The starting design was a 91-residue minibinder modelled against a STAS/SEC14 domain-containing protein from Pontibacter. Every structure and every effect on binding described here was computed, not measured.

Target sequence: MVLFKTSKVSIYFNRPANLLQITWIQKPCMAEFKAAYLSALYFVETQPCIRLFYTDQILIGAFDAQQEGWLVQEFYPKVQHIITEDIWAAVVFSEDHFKAIVSNYKVPSALPVQRFIHFNYFTNRQEAELWLKEMKKGQNLLVAMPGSDL

Starting design: SREKLFKKIEKNFKKIQKRLKKAGVSKADREKVSKQLLDLVEERPFQNHFPMLVGFREMMKASGVSKKDVQAVLDLSFDYVKLVKEWHAAS

Structure prediction before any mutation:
């Protein structure tokens, strides 16, 4: 189900996987960036059981500092108000973008809000999808086993 | 072949350790790197390689390793991860 689509971004909900997918096609300006993420947030408000997120950044690479700052300072706190449990986010880059990100990544101070998001990074879409499937499977086991500590 | 890939993994592992030692990285930190690299081989599917690679970079920077040597070890580490993924897929 397509939730939001422009020439620069597509947001899709995969209902069988209970997975929200964002695919970036071109680098957005700040207004376009916010509109995409806020559209996703509004959908999550109607579907607060969503725990699995996928962001394809193969074509655009890393977000700029202002975009990352807005995510950390404003967006993730809004998500945490809606989703009180941990979430899993797969991010996919090209090999070249991944190498550049590793080489230049600034390690943030671990912000309390960001700790509820379990990020994982891939250079292969199928690996990202398999990881999310395993995270969904583990989540279901925790919920489905009454009286079990794990 | 799977055995040919494993020989490349071993060769790359040894290069990483040799580069770290020459760069003055402590034995304790080299052992932590060894454990993380071997964990990838010992059946850690879907392991998040990004924090490991950033962790290697940050450890080397804290050890006073030059930017050139940090990048050389990272390049070897990228190759190692790719070889291990190919080796797991070949099983």
């Amino acid at each position: 189900m397509v939730l939001f689509k422009t020439s620069k971004v597509s947001i899709y909900f995969n209902r069988p996987a209970n997975l929200l997918q964002i695919t970036w096609i071109q680098k957005p300006c700040m207004a376009e960036f916010k509109a995409a993420y806020l559209s996703a947030l509004y959908f999550v408000e109607t579907q607060p059981c969503i725990r699995l997120f996928y962001t394809d950044q193969i074509l655009i690479g890393a977000f700029d500092a202002q975009q990352e700052g807005w995510l950390v300072q404003e967006f993730y706190p809004k998500v945490q108000h809606i989703i009180t449990e941990d979430i899993w986010a797969a991010v996919v880059f090209s090999e070249d973008h991944f190498k550049a990100i590793v080489s230049n990544y600034k390690v943030p101070s671990a912000l309390p809000v960001q700790r509820f998001i379990h990020f994982n990074y891939f250079t292969n879409r199928q690996e990202a999808e398999l990881w999310l499937k395993e995270m969904k499977k583990g989540q279901n086991l925790l919920v489905a086993m009454p009286g079990s500590d794990l | 072949s799977r055995e040919k890939l494993f020989k490349k993994i071993e060769k790359n592992f040894k290069k990483i350790q040799k580069r770290l030692k020459k760069a003055g990285v402590s034995k304790a930190d080299r052992e932590k790197v060894s454990k993380q690299l071997l964990d990838l081989v010992e059946e850690r599917p879907f392991q998040n390689h990004f924090p490991m690679l950033v962790g290697f970079r940050e450890m080397m920077k804290a050890s006073g390793v030059s930017k050139k040597d940090v990048q050389a070890v990272l390049d070897l580490s990228f190759d190692y991860v790719k070889l291990v993924k190919e080796w797991h897929a070949a099983s």

The binder's third and fourth helices lay against a target helix. Binder Phe50, Leu53, Val54 and Phe78 covered a hydrophobic patch around target Phe98 and Val102, while binder Arg57 and Gln71 made hydrogen bonds near that helix's end. Binder Lys82 and Lys85 paired with target Glu95 and Glu127, and a binder loop reached target Asn120, Leu130 and Trp131. Each variant was compared with the parent sequence, the best design up to that point.

Incorporating Arg57Leu and Lys85Leu was predicted to reduce affinity sharply, and no reliable complex emerged. Arg57 had hydrogen-bonded to the backbone of target Val102, Ser103 and Tyr105, and Lys85 had paired with target Glu127. Leucine's side chain can do neither, so either loss may have mattered.

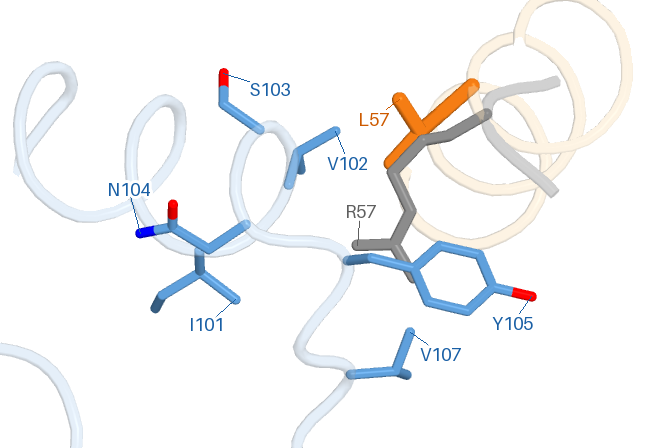
Arg57Leu near target Val102, Ser103 and Tyr105, with the old side chain gray, the new one orange and target residues blue. Each close-up shows one of several predicted models, with close polar atoms joined by dashes; the description keeps to bonds found in a majority of the models.

Gln47Asn and Val54Ala, applied together, yielded a much looser predicted binder with no dependable placement. Gln47 had only grazed target Asn120, whereas Val54 had rested on target Val102 and Tyr105. The smaller alanine may have left a gap there, though it was not tested alone.

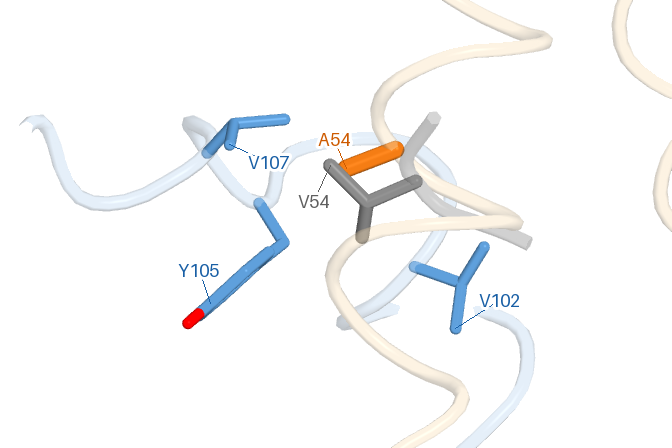
Val54Ala beside target Val102, Tyr105 and Val107.

Predicted binding under Gln36His and Gln47Thr was improved. Position 36 had no lasting target contact either way. Thr47, unlike the glutamine, hydrogen-bonded through its backbone to target Asn120 and nestled against target Leu130 and Trp131, although binder Asn48 lost its contacts. A better-seated loop was the likely explanation, and both replacements entered the parent sequence.

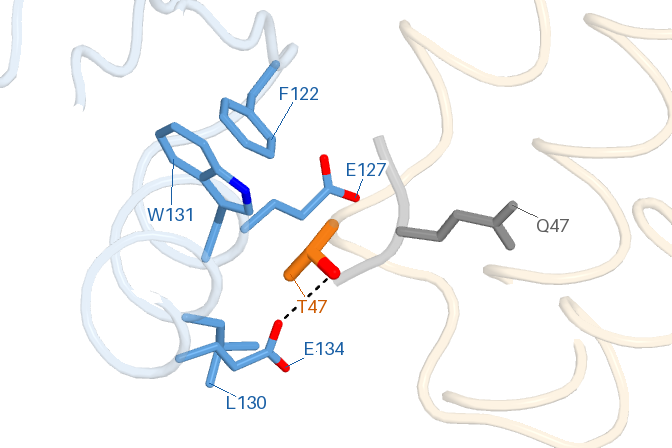
Gln47Thr near target Leu130, Trp131 and Glu134.

Adding Thr47Met, Pro51Met and Met52Ile was expected to make binding weaker. The binder shifted, and Met47 merely brushed target Asn120, giving up threonine's hydrogen bond and packing. Position 51 moved from target Leu150 to Met145, while position 52 stayed out of contact. The loop rearrangement may have been costly, and the parent sequence was retained.

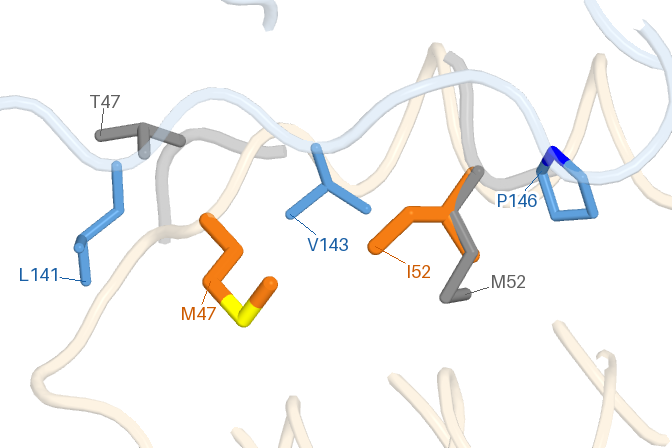
Thr47Met and Met52Ile with target Leu141, Val143 and Pro146, the old binder laid onto the new pose.

Incorporating Phe6Met, Ala23Leu and His49Val was predicted to boost affinity. Positions 6 and 23, in the first helix, made no steady target contact, and Val49 touched target Phe98 less than histidine had. Binder Phe46 took over Thr47's contacts with target Asn120, Leu130 and Trp131. These changes did not readily explain the gain, but all three replacements were carried forward.

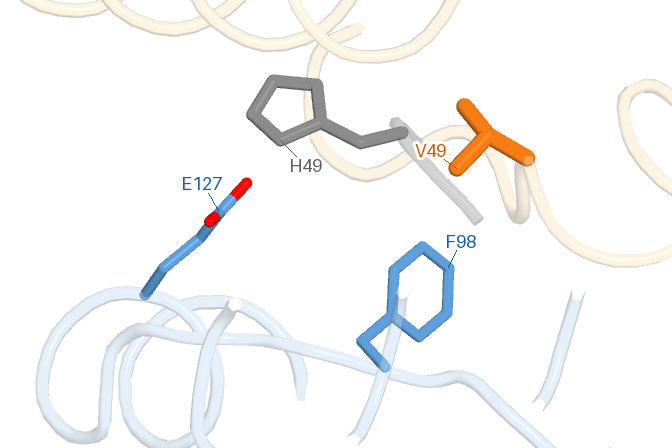
His49Val with target Phe98 and Glu127.

Pro45Lys and Phe78Trp yielded a tighter binder in the model. Lys45 formed a salt bridge with target Glu134, where proline had made no contact. Trp78 kept phenylalanine's packing on target Phe98 and Lys99, left Val102, reached Thr123 and hydrogen-bonded to Glu95. Its indole, a broad ring with an NH donor, seemed suited to this partly polar edge. Thr47 also regained its contacts from Phe46, and this variant became the parent sequence.

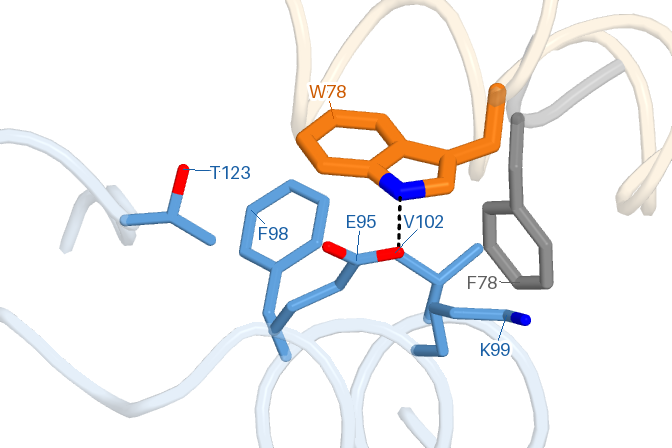
Phe78Trp among target Glu95, Phe98, Lys99, Val102 and Thr123.

Computed binding under Phe50Asn and Leu53Pro was severely impaired, with no credible docked arrangement. Phe50 had lain among target Phe98, Ile101, Val102, Tyr105 and Tyr121, with Leu53 alongside. Polar asparagine probably filled that hydrophobic site poorly, and proline may have distorted the binder's third helix.

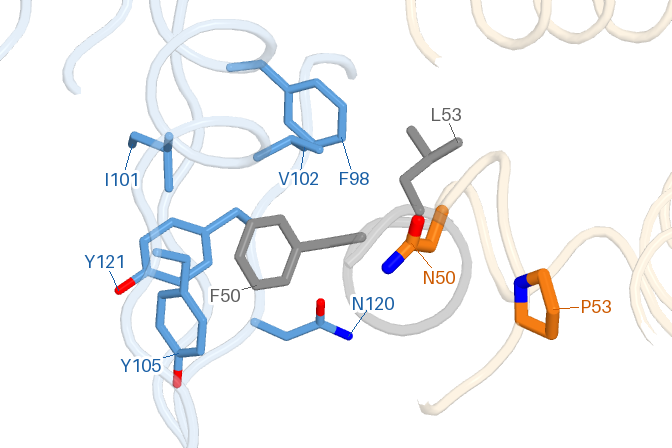
Phe50Asn and Leu53Pro near target Phe98, Val102 and Tyr105, the variant laid onto the earlier design's pose.

Adding Phe50Leu and Lys85Ile was expected to make binding far weaker. Leu50 kept most of phenylalanine's partners but lost target Tyr105, while Ile85 touched target Glu127 without pairing with its charge. The binder shifted, breaking the Lys45 salt bridge and the Thr47 hydrogen bond. Hydrophobicity alone may have been insufficient at position 50, though the lost lysine could equally have been responsible.

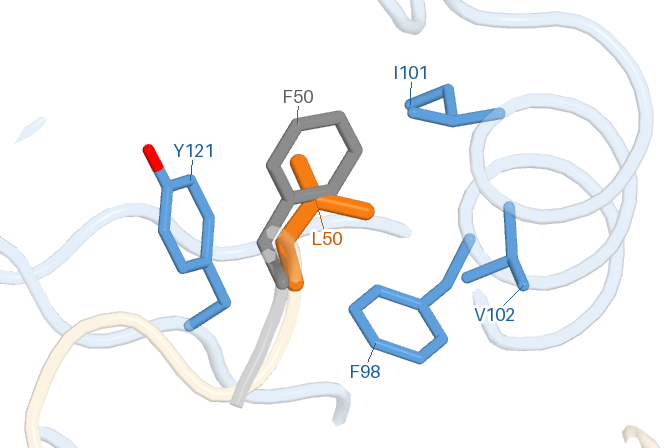
Phe50Leu among target Phe98, Ile101, Val102 and Tyr121, the old binder laid onto the new pose.

Incorporating Arg57Glu and Lys82Asn greatly reduced predicted affinity and left the binder's position uncertain. The exposed backbone carbonyls at the end of a helix favor a positive hydrogen-bond donor such as arginine, and would be expected to repel glutamate. Asn82 also lacked the charge that had paired Lys82 with target Glu95.

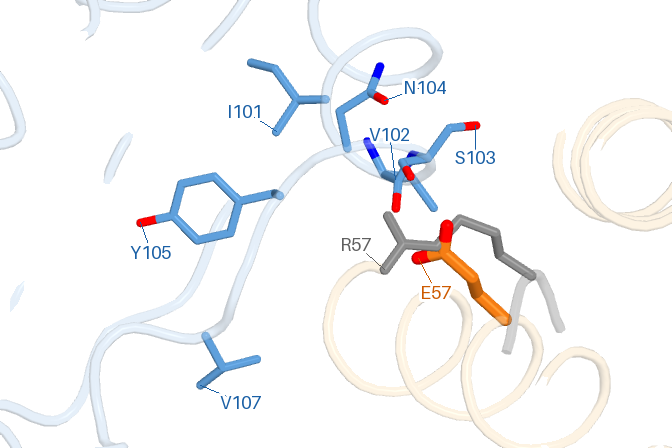
Arg57Glu near target Val102, Ser103 and Tyr105.

Phe46Val and Thr47Ser yielded a looser modelled binder. Val46 still lay against target Glu127, as phenylalanine had. Ser47 kept the backbone bond to target Asn120 and contact with Trp131, but traded Leu130 for Phe122, and binder Lys45 lost its salt bridge. The smaller side chains may have seated the loop less snugly.

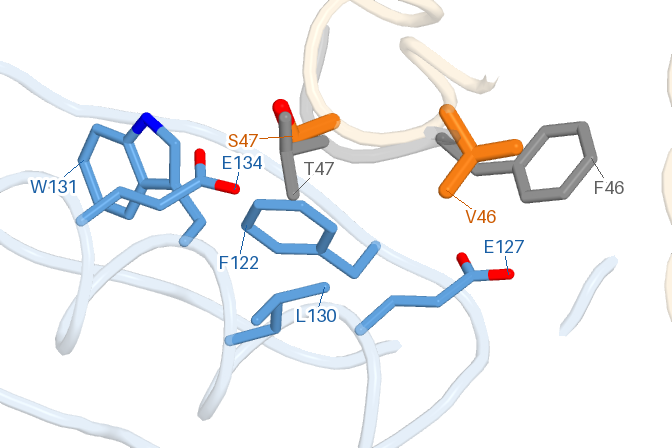
Thr47Ser and Phe46Val near target Phe122, Glu127, Leu130 and Trp131.

Predicted binding under Thr47Gln and Gln71Lys was impaired. Gln47 retained the backbone bond to target Asn120, exchanged Leu130 for Phe122 and hydrogen-bonded to Glu134, which no longer paired with binder Lys45. Lys71 lost glutamine's hydrogen bond to target Ser103 and found no new partner. The added bond apparently did not offset these losses.

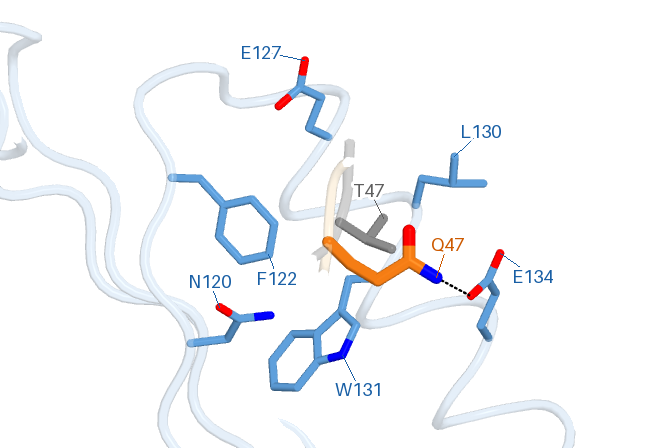
Thr47Gln near target Asn120, Phe122, Trp131 and Glu134.

Adding Lys82Asn and Lys85Tyr was expected to make binding much weaker. Asn82 hydrogen-bonded to target Glu95 and Tyr85 rested on target Glu127, so both salt bridges gave way to uncharged contacts. Binder Arg44 picked up Glu127, but Lys45 released target Glu134. The result suggested that these acidic residues favored positive partners on the binder's fourth helix.

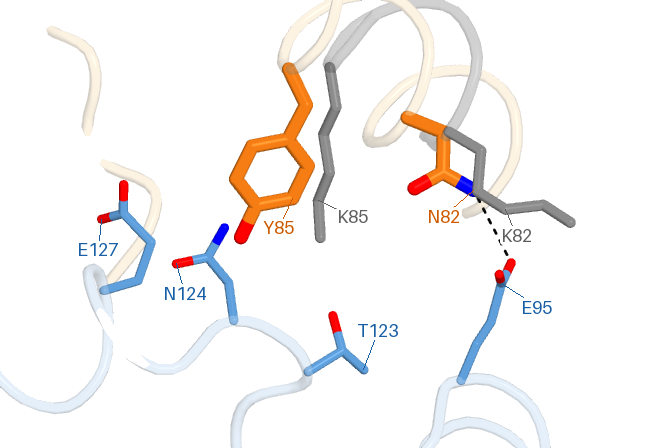
Lys85Tyr and Lys82Asn near target Glu95 and Glu127.

Incorporating Asn48Leu and Phe50Lys was predicted to reduce affinity drastically, and no trustworthy pose was found. Asn48 had only skimmed target Asn120 and Trp131. The likelier cause was Lys50, which would have put a charge into the hydrophobic site previously filled by phenylalanine.

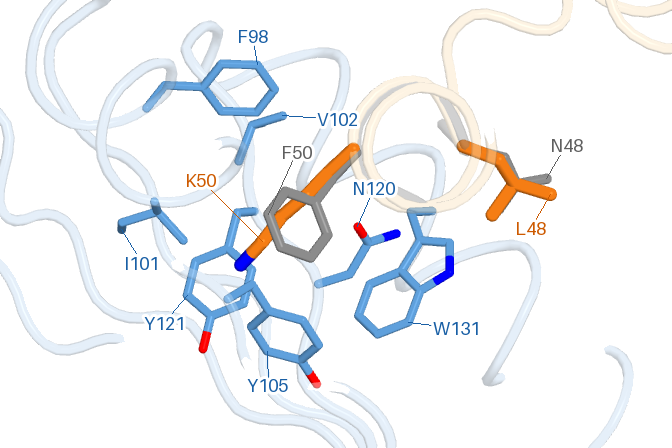
Phe50Lys and Asn48Leu near target Phe98, Tyr105, Tyr121 and Trp131, the variant laid onto the earlier design's pose.

Asn48Trp and Leu74Met yielded a binder predicted to be about equivalent to the parent sequence. Trp48 reached well beyond asparagine to cover target Trp131, Met135 and Pro146, and binder Lys32 and His36 contacted the target's tail. However, Met74 largely lost leucine's contact with target Val102, and the Lys45 salt bridge disappeared. Gains and losses may have cancelled, and neither replacement was kept.

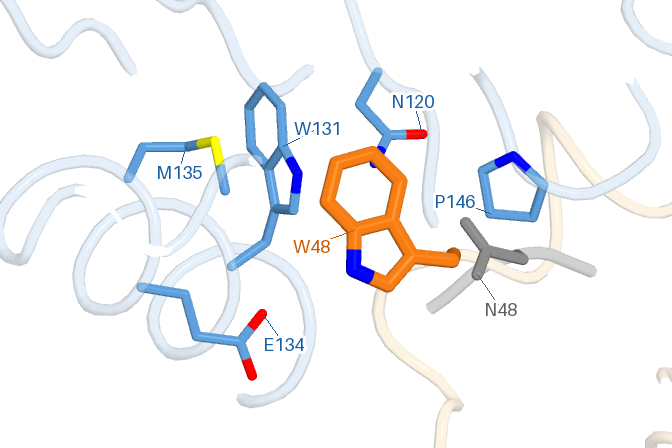
Asn48Trp near target Trp131, Met135 and Pro146.

Modelled binding under Thr47Ile and Trp78Phe was impaired. Ile47, branched like threonine but larger and without a hydroxyl, lost the backbone bond to target Asn120 and the packing on Leu130 and Trp131. Phe78 returned to target Val102 but gave up Glu95 and Thr123. Either replacement could have accounted for the decline.

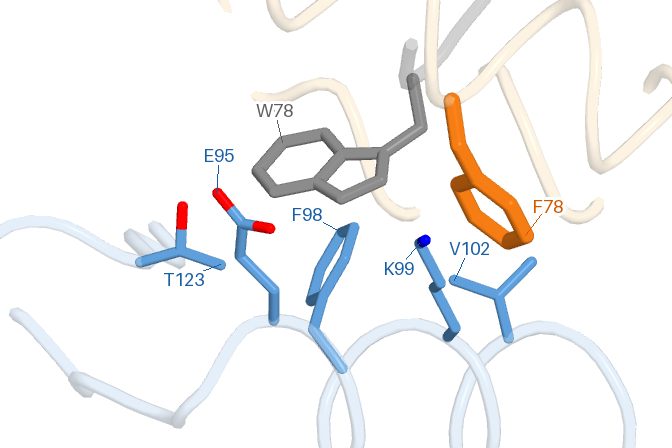
Trp78Phe among target Glu95, Phe98, Lys99, Val102 and Thr123.

Adding Val49His and Trp78Phe was expected to make binding weaker. His49 regained contact with target Phe98, while Phe78 touched only target Lys99 and Val102. Binder Lys82 lost its salt bridge to target Glu95, although Lys85 gained a hydrogen bond to target Thr123. This second decline with Phe78 supported a role for tryptophan, without isolating it.

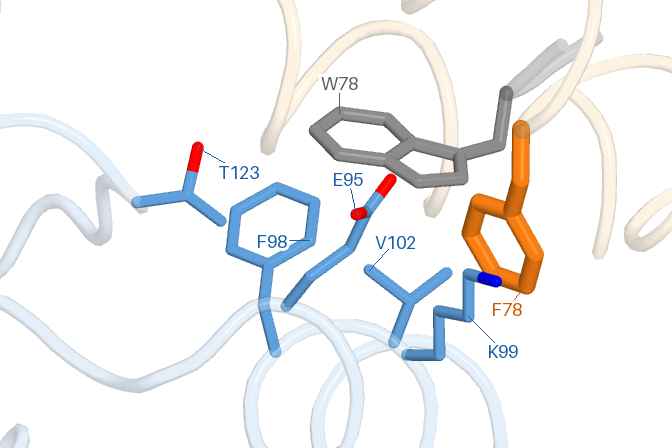
Trp78Phe with target Glu95, Phe98, Lys99, Val102 and Thr123.

The best design overall therefore carried Phe6Met, Ala23Leu, Gln36His, Pro45Lys, Gln47Thr, His49Val and Phe78Trp. It was predicted to bind far better than the starting design, through a confidently modelled interface.

Final design: SREKLMKKIEKNFKKIQKRLKKLGVSKADREKVSKHLLDLVEERKFTNVFPMLVGFREMMKASGVSKKDVQAVLDLSWDYVKLVKEWHAAS

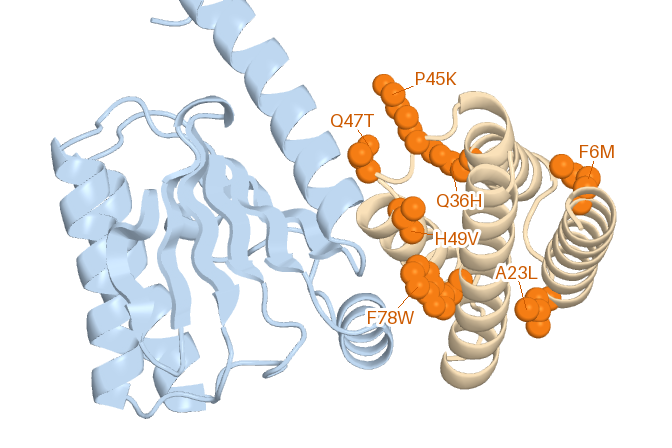
The whole final complex, with the target pale blue, the binder pale orange and side chains that differ from the start as orange spheres.

Because replacements were always tested in groups, the preferences at individual positions remained inferences. The predictions favored a hydrophobic center over target Phe98, Ile101, Val102, Tyr105 and Tyr121, supplied by an aromatic ring at binder position 50 and aliphatic side chains at 53, 54 and 74. At its edge, they favored tryptophan at 78, which both packed and donated a hydrogen bond to target Glu95. Arginine at 57 suited the backbone at the end of the target helix, glutamine at 71 suited target Ser103, and threonine at 47 suited the surface formed by target Asn120, Leu130 and Trp131.

Around the rim, the predictions favored complementary charges: binder lysines at 45, 82 and 85 opposite target Glu134, Glu95 and Glu127, and binder Asp75 opposite target Lys99. They argued against smaller or polar side chains in the hydrophobic center, proline at 53, and removing the positive charge at 57, 82 or 85. Extra contact with the target's tail, gained alongside losses elsewhere, brought no net predicted benefit.